# Varying a minibinder against a plant histone-fold protein

The target is a transcription factor CBF/NF-Y/archaeal histone domain-containing protein from Pentapetalae.

Target sequence: MDQYMPIANITRTMRRVLPTHARIADDAKEAIQECISEFISFITAEANRRCHNDYRRTVTPEDVLAAMASLGFNNYLEPLTVFLTNHRAQNL

Starting minibinder: MDESAYDIFEFVLERLLRDFRRLNPDAVDDENFVFTSSDAVEAFSFLGDESPEFGERMRRRERRRRQ

Predicted complex (target, then binder):
């Protein structure tokens, strides 16, 4: 099928947010994986379209942000822009 | 999928979970709390609130799964 976020990534992210006493049902991890996979597919279809229209082969994080804006996720743009700026600074 | 794409989507997941916790503090702070599949659906409904097209996509998928 399409791209799936690995269960390990999902679990790690949940542990960063939830308190240490919280238990996570196994079917909850699968439900998150299904939901996030649908979101990934939704966003990447638009990101790929933008990438191909620019005669590029590889989708960039900027393509993903533009797709999110185009599809209505404007509340995510500023925090993600900050996030990506910090990662680029770390990788220089 | 490349590593940068996972980072963005992990960021989205983390924010959805933070919003879930903020909206359900009594439940999450309960020492017997279990995060269930119903809680996952609630967290992702926040994305449907921002993008009706995404909300409809998720409803279509749910209808197909019930077969």
């Amino acid at each position: 099928m399409d791209q799936y976020m690995p269960i390990a990534n999902i679990t790690r992210t949940m542990r960063r947010v939830l308190p240490t006493h919280a238990r996570i049902a196994d079917d909850a991890k699968e439900a998150i994986q299904e939901c996030i996979s649908e979101f990934i597919s939704f966003i990447t279809a638009e990101a790929n379209r933008r990438c191909h229209n620019d005669y590029r082969r590889t989708v960039t994080p900027e393509d993903v942000l533009a797709a999110m804006a185009s599809l209505g996720f404007n509340n995510y743009l500023e925090p993600l822009t900050v996030f990506l700026t910090n990662h680029r600074a770390q990788n220089l | 999928m490349d590593e940068s794409a996972y980072d963005i989507f992990e960021f989205v997941l983390e924010r959805l979970l933070r919003d879930f916790r903020r909206l359900n503090p009594d439940a999450v702070d309960d020492e017997n709390f279990v995060f269930t599949s119903s809680d996952a659906v609630e967290a992702f409904s926040f994305l449907g609130d921002e993008s009706p097209e995404f909300g409809e996509r998720m409803r279509r998928r749910e209808r197909r799964r019930r077969q």

All structures here are models, so every effect on binding is a prediction, not a measurement.

## The binder's first and fourth helices

The first candidate combined S4D, V41E and R61L. The binder's Ser4 had rested on the target's Pro61, Val41 had no steady contact, and Arg61 formed a salt bridge with the target's Glu38. The result was a predicted gain, and all three changes were carried forward. Asp4 hydrogen-bonded to the target's His87, while Leu61 packed against its Glu34 and Cys35. Nonpolar packing may have repaid the lost salt bridge, though no change was tested alone.

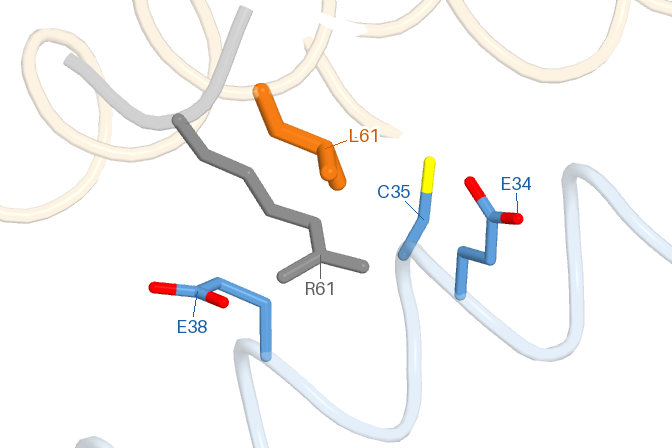
R61L beside the target's Glu34, Cys35 and Glu38, with the old side chain gray, the new one orange and target residues blue. Here and below, any dashes link polar atoms that lie close in one sampled model; the text follows the consensus of the predictions, so the two can differ.

Next came F9K, E10S and F54K. The binder's Phe9 and Phe54 had both packed on the target's Phe39 and nearby residues, while Glu10 engaged its Met5, Asn9 and Arg16. Binding was predicted to weaken greatly. The binder shifted: Lys9 reached the target's Gln3 backbone, Ser10 made only glancing contacts, and Lys54 made no steady ones. Putting charges on hydrophobic surfaces was probably costly.

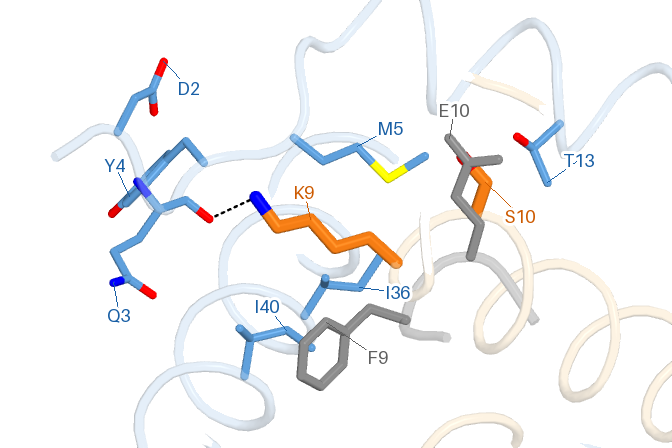
F9K and E10S near the target's Gln3, Met5, Thr13, Ile36 and Ile40.

L16M and D29L altered binder residues that only grazed the target's Tyr76 and His21, respectively. This pair was computed to be unfavorable. Met16 stayed marginal and Leu29 had no steady partner; the contacts do not explain the loss.

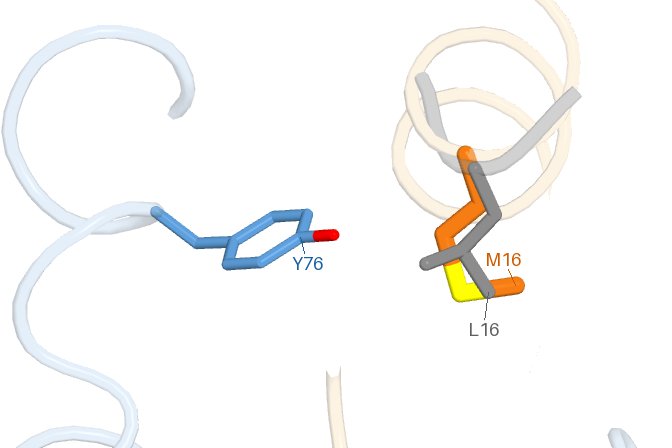
L16M beside the target's Tyr76.

## Helix 3 and its surroundings

L47G and S51Q were tried together. The binder's Leu47 had packed among the target's Phe39, Phe73 and Tyr76, and Ser51 had hydrogen-bonded to its Leu71 backbone. A predicted loss followed. Gln51 kept that bond and reached the target's Phe42, but Gly47 hardly met the aromatic cluster. Glycine likely left a hollow there, and it also tends to destabilize helices.

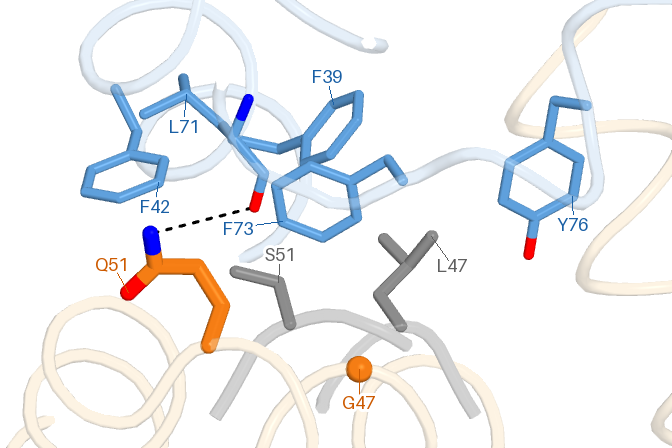
L47G and S51Q among the target's Phe39, Phe42, Leu71, Phe73 and Tyr76.

E31G and S37V changed the binder's Glu31, a loop residue brushing the target's His21, and Ser37, which lay against the target's Asp27. They were predicted to strengthen binding, and both joined the best design so far. Gly31 remained peripheral, while Val37 added packing on the target's Ala31. A small nonpolar side chain plausibly suited that spot, although glycine may also have eased the loop's turn.

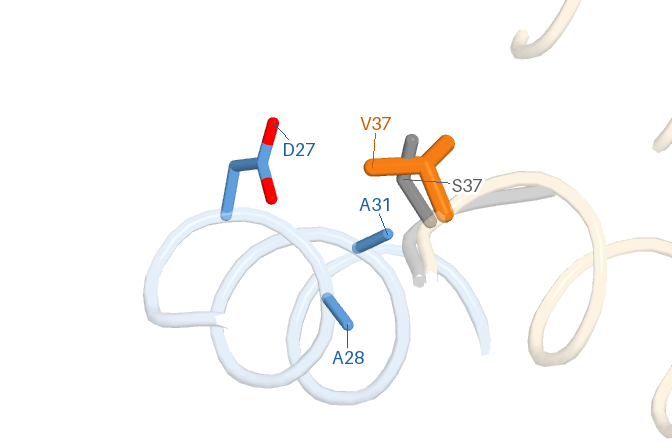
S37V next to the target's Asp27, Ala28 and Ala31.

Another candidate carried I8F, L16F and R65E. The binder's Ile8 had nestled among the target's Pro61, Val64, Leu80 and Leu84; Leu16 skimmed its Tyr76, and Arg65 paired with its Glu34. The predicted loss was large. Both phenylalanines found new hydrophobic partners, but Phe8 left the target's Pro61 and Glu65 placed a negative charge beside its Glu34. Repulsion or poorer fit may have outweighed the extra packing.

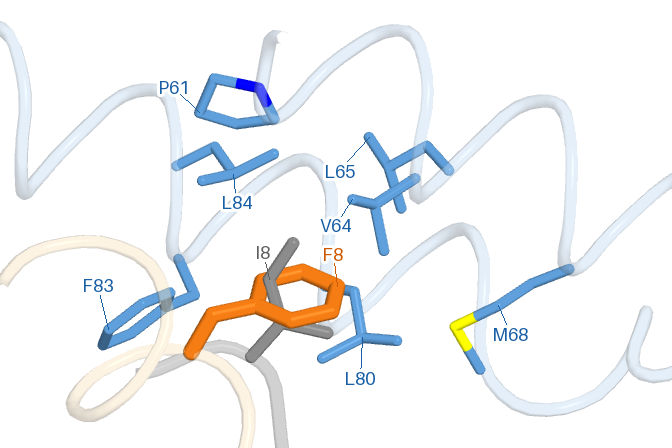
I8F among the target's Pro61, Val64, Leu65, Met68, Leu80, Phe83 and Leu84.

A43L and F44M replaced neighbors on the binder: Ala43 had no steady contact, whereas Phe44 covered the target's Ile32, Cys35 and Ile36. Predicted binding weakened. Leu43 took over the contact with Ile32, and Met44 kept Cys35 and Ile36. Two flexible side chains apparently did not match one well-placed ring.

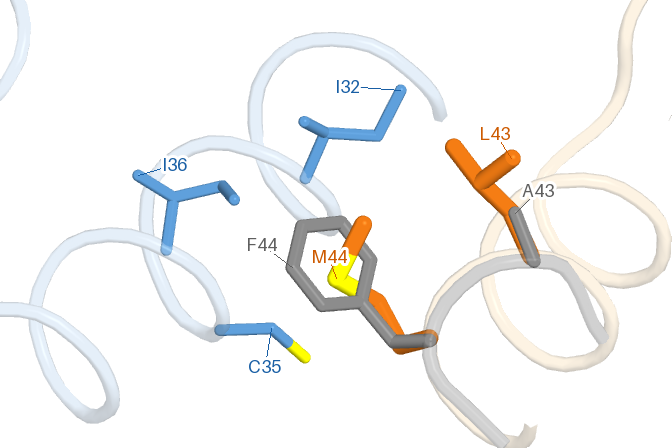
F44M and A43L against the target's Ile32, Cys35 and Ile36.

## The hydrophobic faces of helices 1 and 3

F11T was paired with T36D. The binder's Phe11 had spanned the target's Pro79, Leu80 and Phe83, while Thr36 lay just at the edge of its Ala28. The pair was computed to be unfavorable. Thr11 retained only Leu80, and Asp36 stayed marginal, suggesting that threonine was too small to cover this hydrophobic patch.

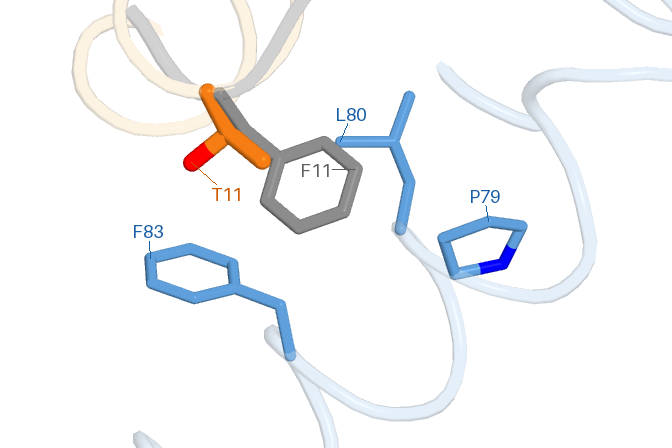
F11T beside the target's Pro79, Leu80 and Phe83.

F11T and T36D then returned with M58V, which replaced a binder methionine packed on the target's Cys35 and Glu38. This too gave a predicted loss against the best design so far. Thr11 again reached only the target's Leu80, and the shorter Val58 scarcely reached its Cys35. Since the other two changes were already unfavorable together, the cost of M58V remained unclear.

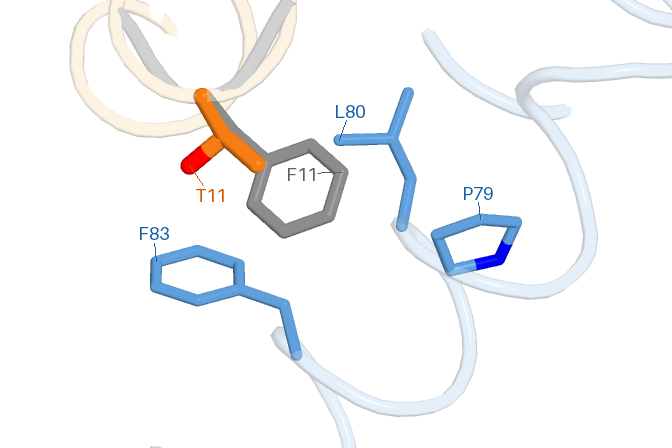
F11T, in the candidate with M58V, near the target's Pro79, Leu80 and Phe83.

E14Y, F33M and F44Y came next. The binder's Glu14 had formed a salt bridge with the target's Arg16, Phe33 lay on its Ala22, and Phe44 covered the patch around its Ile32. The combination was computed to be strongly unfavorable. Met33 preserved the backbone hydrogen bonding to the target's Arg23, but Tyr14 lost the salt bridge, and Tyr44 traded Ile32 and Ile36 for Ala31. Its hydroxyl may have suited that nonpolar patch poorly.

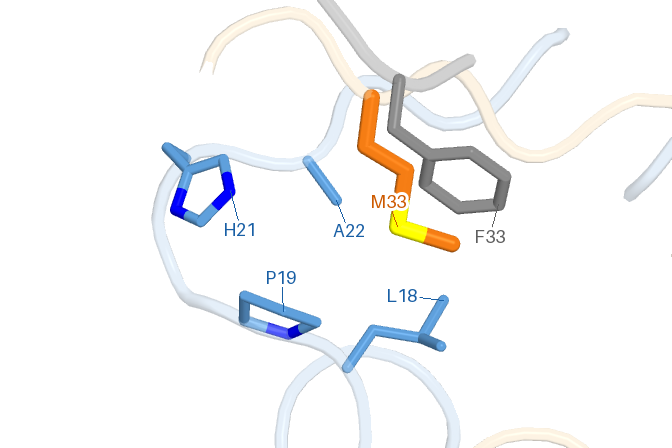
F33M near the target's Leu18, Pro19, His21 and Ala22.

F9M, E50R and R65K altered the binder's Phe9, seated on the target's Phe39, Ile40 and Ile43; Glu50, which touched its Phe73, Asn75 and Tyr76; and Arg65, paired with its Glu34. Binding was predicted to weaken sharply. Lys65 kept the salt bridge but left the target's Ala31, Arg50 left Tyr76, and Met9 exchanged Ile43 for Ile36. Similar chemistry may not have been enough without similar shape.

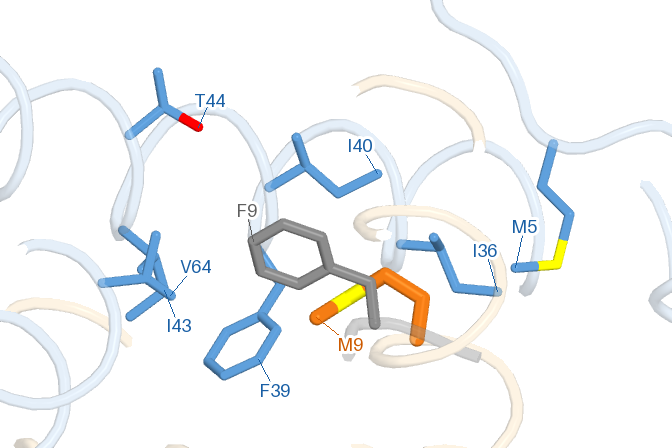
F9M among the target's Ile36, Phe39, Ile40, Ile43 and Thr44.

F9W, F11L and V37F resized hydrophobic binder residues: Phe9 by the target's Phe39, Phe11 over its Pro79, Leu80 and Phe83, and Val37 on its Asp27 and Ala31. A large predicted loss resulted. Trp9 added the target's Val64, Leu11 lost Pro79, and Phe37 gained no partners. The binder's first two residues also lost packing, so the larger rings may have disturbed how it sat.

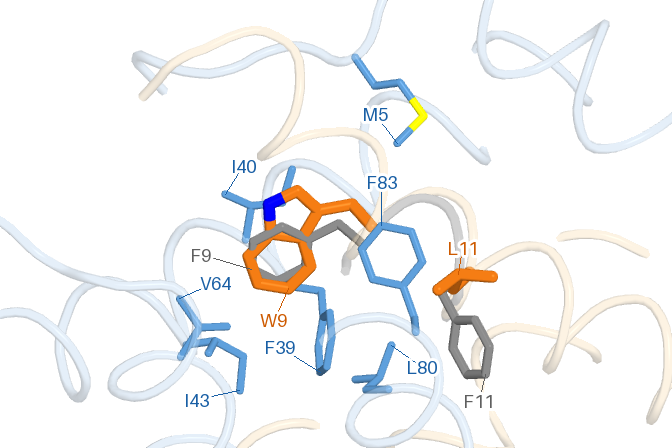
F9W and F11L near the target's Phe39, Ile40, Ile43, Val64, Leu80 and Phe83.

D4E, Y6F and A40V were tested as a set. The binder's Asp4 now rested on the target's Pro61, Tyr6 grazed its Gln3, and Ala40 touched its Ile32. Predicted binding stayed about level, and the changes were not kept. Glu4 engaged the target's His87 and Arg88, Phe6 its Met5, and Val40 its Ala28 and Ala31. However, the binder's Phe35 lost packing on the target's Ala28 and Ile32, perhaps offsetting these additions.

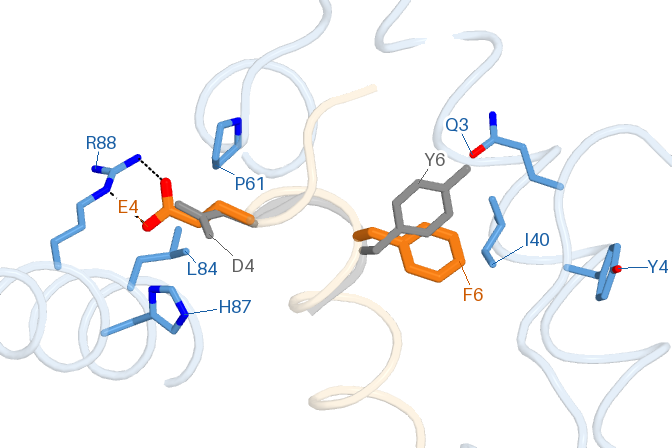
D4E and Y6F near the target's Gln3, Pro61, Leu84, His87 and Arg88.

The following candidate introduced E10V, F44K and R57Y. The binder's Glu10 had hydrogen-bonded to the target's Asn9, Phe44 covered its Ile32, Cys35 and Ile36, and Arg57 paired with its Glu38. These changes were computed to be unfavorable. Val10 lost the hydrogen bond, Lys44 kept only Cys35, and Tyr57 replaced the salt bridge with a hydrogen bond. Each could have contributed.

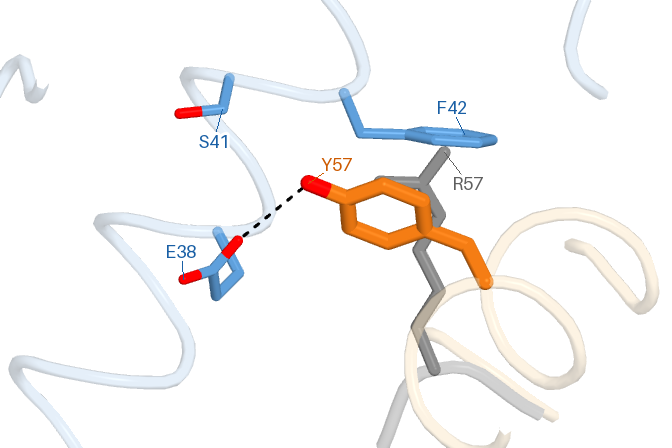
R57Y beside the target's Glu38, Ser41 and Phe42.

I8L, A40Y and F44I revisited the binder's Ile8, in the pocket by the target's Val64 and Leu84, along with Ala40 and Phe44, both on the target's Ile32. They brought a large predicted loss. Leu8 exchanged the target's Leu84 for Phe83, Tyr40 spread across Ala31, Ile32 and Cys35, and Ile44 held only Cys35. Moving the ring one helical turn seemingly failed to reproduce the fit.

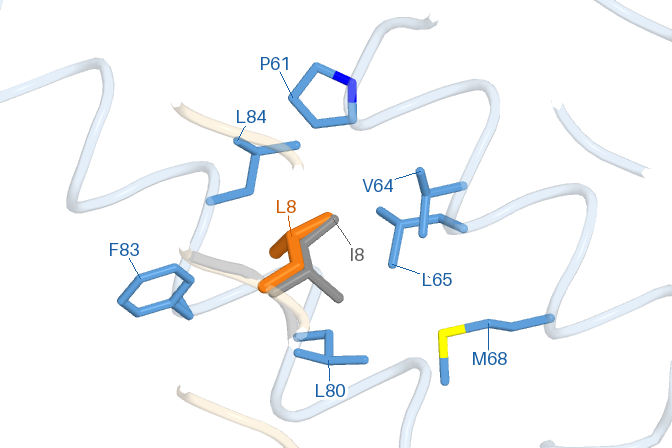
I8L among the target's Pro61, Val64, Leu80, Phe83 and Leu84.

## The polar rim and the patch around the target's Phe73

E50A and R65A trimmed the binder's Glu50, hydrogen-bonded to the target's Asn75, and Arg65, salt-bridged to its Glu34. The trimming was predicted to weaken binding. Ala50 touched only the target's Phe73, and Ala65 had no steady contact, suggesting that at least one of these long polar side chains mattered.

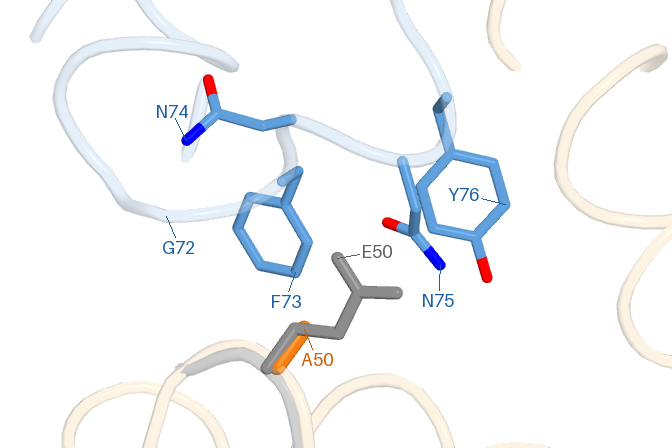
E50A near the target's Phe73, Asn75 and Tyr76.

D4S, F35Y and F54I followed. The binder's Asp4 lay on the target's Pro61; Phe35 packed on its Met14, Leu18, Ala28 and Ile32; and Phe54 contacted its Glu38, Phe39, Phe42 and Phe73. Predicted binding was essentially unchanged, and the best design so far stood. Ser4 still met Pro61, and Tyr35 traded Ala28 and Ile32 for Ile24 while keeping its backbone hydrogen bonds. Ile54 retained the aromatic partners, suggesting that this position needed hydrophobicity more than a ring.

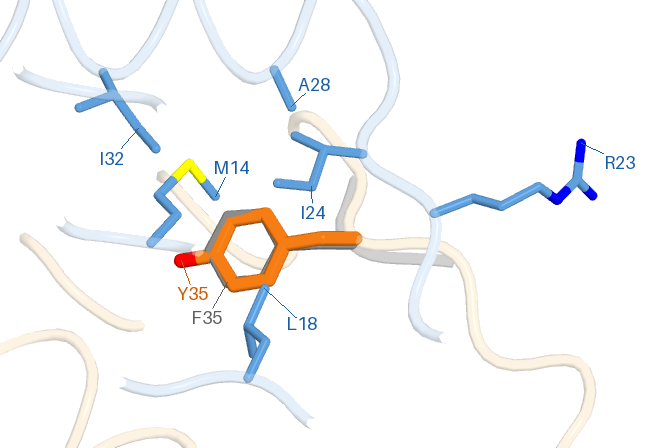
F35Y among the target's Met14, Leu18, Arg23, Ile24, Ala28 and Ile32.

D4S reappeared with E50Q, altering the binder's contacts with the target's Pro61 and Asn75. The computed effect was neutral, and neither change was adopted. Ser4 only brushed Pro61, while Gln50 hydrogen-bonded to the backbone of the target's Asn74 and Asn75. Negative charge thus seemed dispensable at both positions.

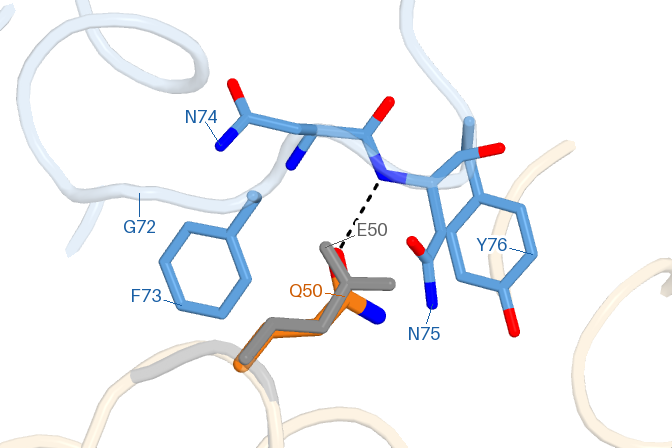
E50Q beside the target's Phe73, Asn74, Asn75 and Tyr76.

V12Y, V28E and A40Q replaced small binder residues. Val12 had touched the target's Phe39 and Tyr76, Val28 its Pro19 and His21, and Ala40 its Ile32. Binding was predicted to become much weaker. Tyr12 reached the target's Met68 and Leu80, but the binder's Ile8 lost Leu80 and Leu84, hinting at crowding. Glu28 lost the backbone hydrogen bond to the target's His21, and Gln40 brought a polar group to its Ala31 and Ile32.

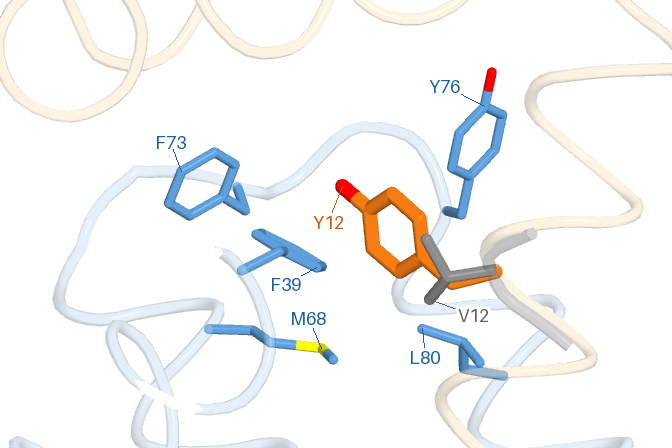
V12Y among the target's Phe39, Met68, Phe73, Tyr76 and Leu80.

## What this target wants from a binder

The best design overall carried S4D, E31G, S37V, V41E and R61L, a predicted gain over the start.

Final sequence: MDEDAYDIFEFVLERLLRDFRRLNPDAVDDGNFVFTVSDAEEAFSFLGDESPEFGERMRRLERRRRQ

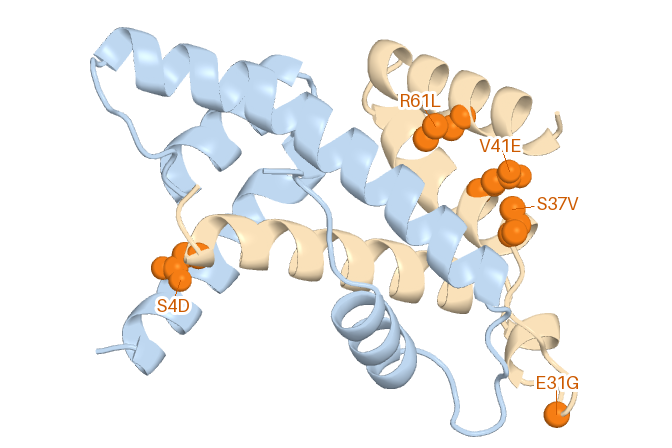
The final complex, with the target pale blue, the binder pale orange and side chains that differ from the start as orange spheres.

The predictions favor a closely fitted hydrophobic core, although the changes came in groups and single-position preferences are inferences. On the binder's first helix, that means Ile8 by the target's Val64 and Leu84, Phe9 on its Phe39 and Ile43, Phe11 over its Pro79 and Phe83, and a compact Val12. Farther along the binder, Phe44 suits the target's Ile32, Cys35 and Ile36, while Leu47 and a hydrophobic residue at 54 cover the aromatic cluster around the target's Phe73. Small nonpolar residues fit binder positions 37 and 40, and leucine fits 61.

Around this core, the models favor an aromatic residue at binder position 35, in a loop whose backbone pairs with the target's Arg23 and Ala25. They also favor the binder's Glu14 facing the target's Arg16, Arg57 and Arg65 facing its Glu38 and Glu34, and glutamate or glutamine at 50. Binder position 4 appears tolerant.

The predictions argue against charges on hydrophobic patches, like charges side by side, shrinking the core side chains, and bulky residues at binder positions 12 and 40. Extra contacts alone did not ensure a predicted gain, and they often came at a neighbor's expense.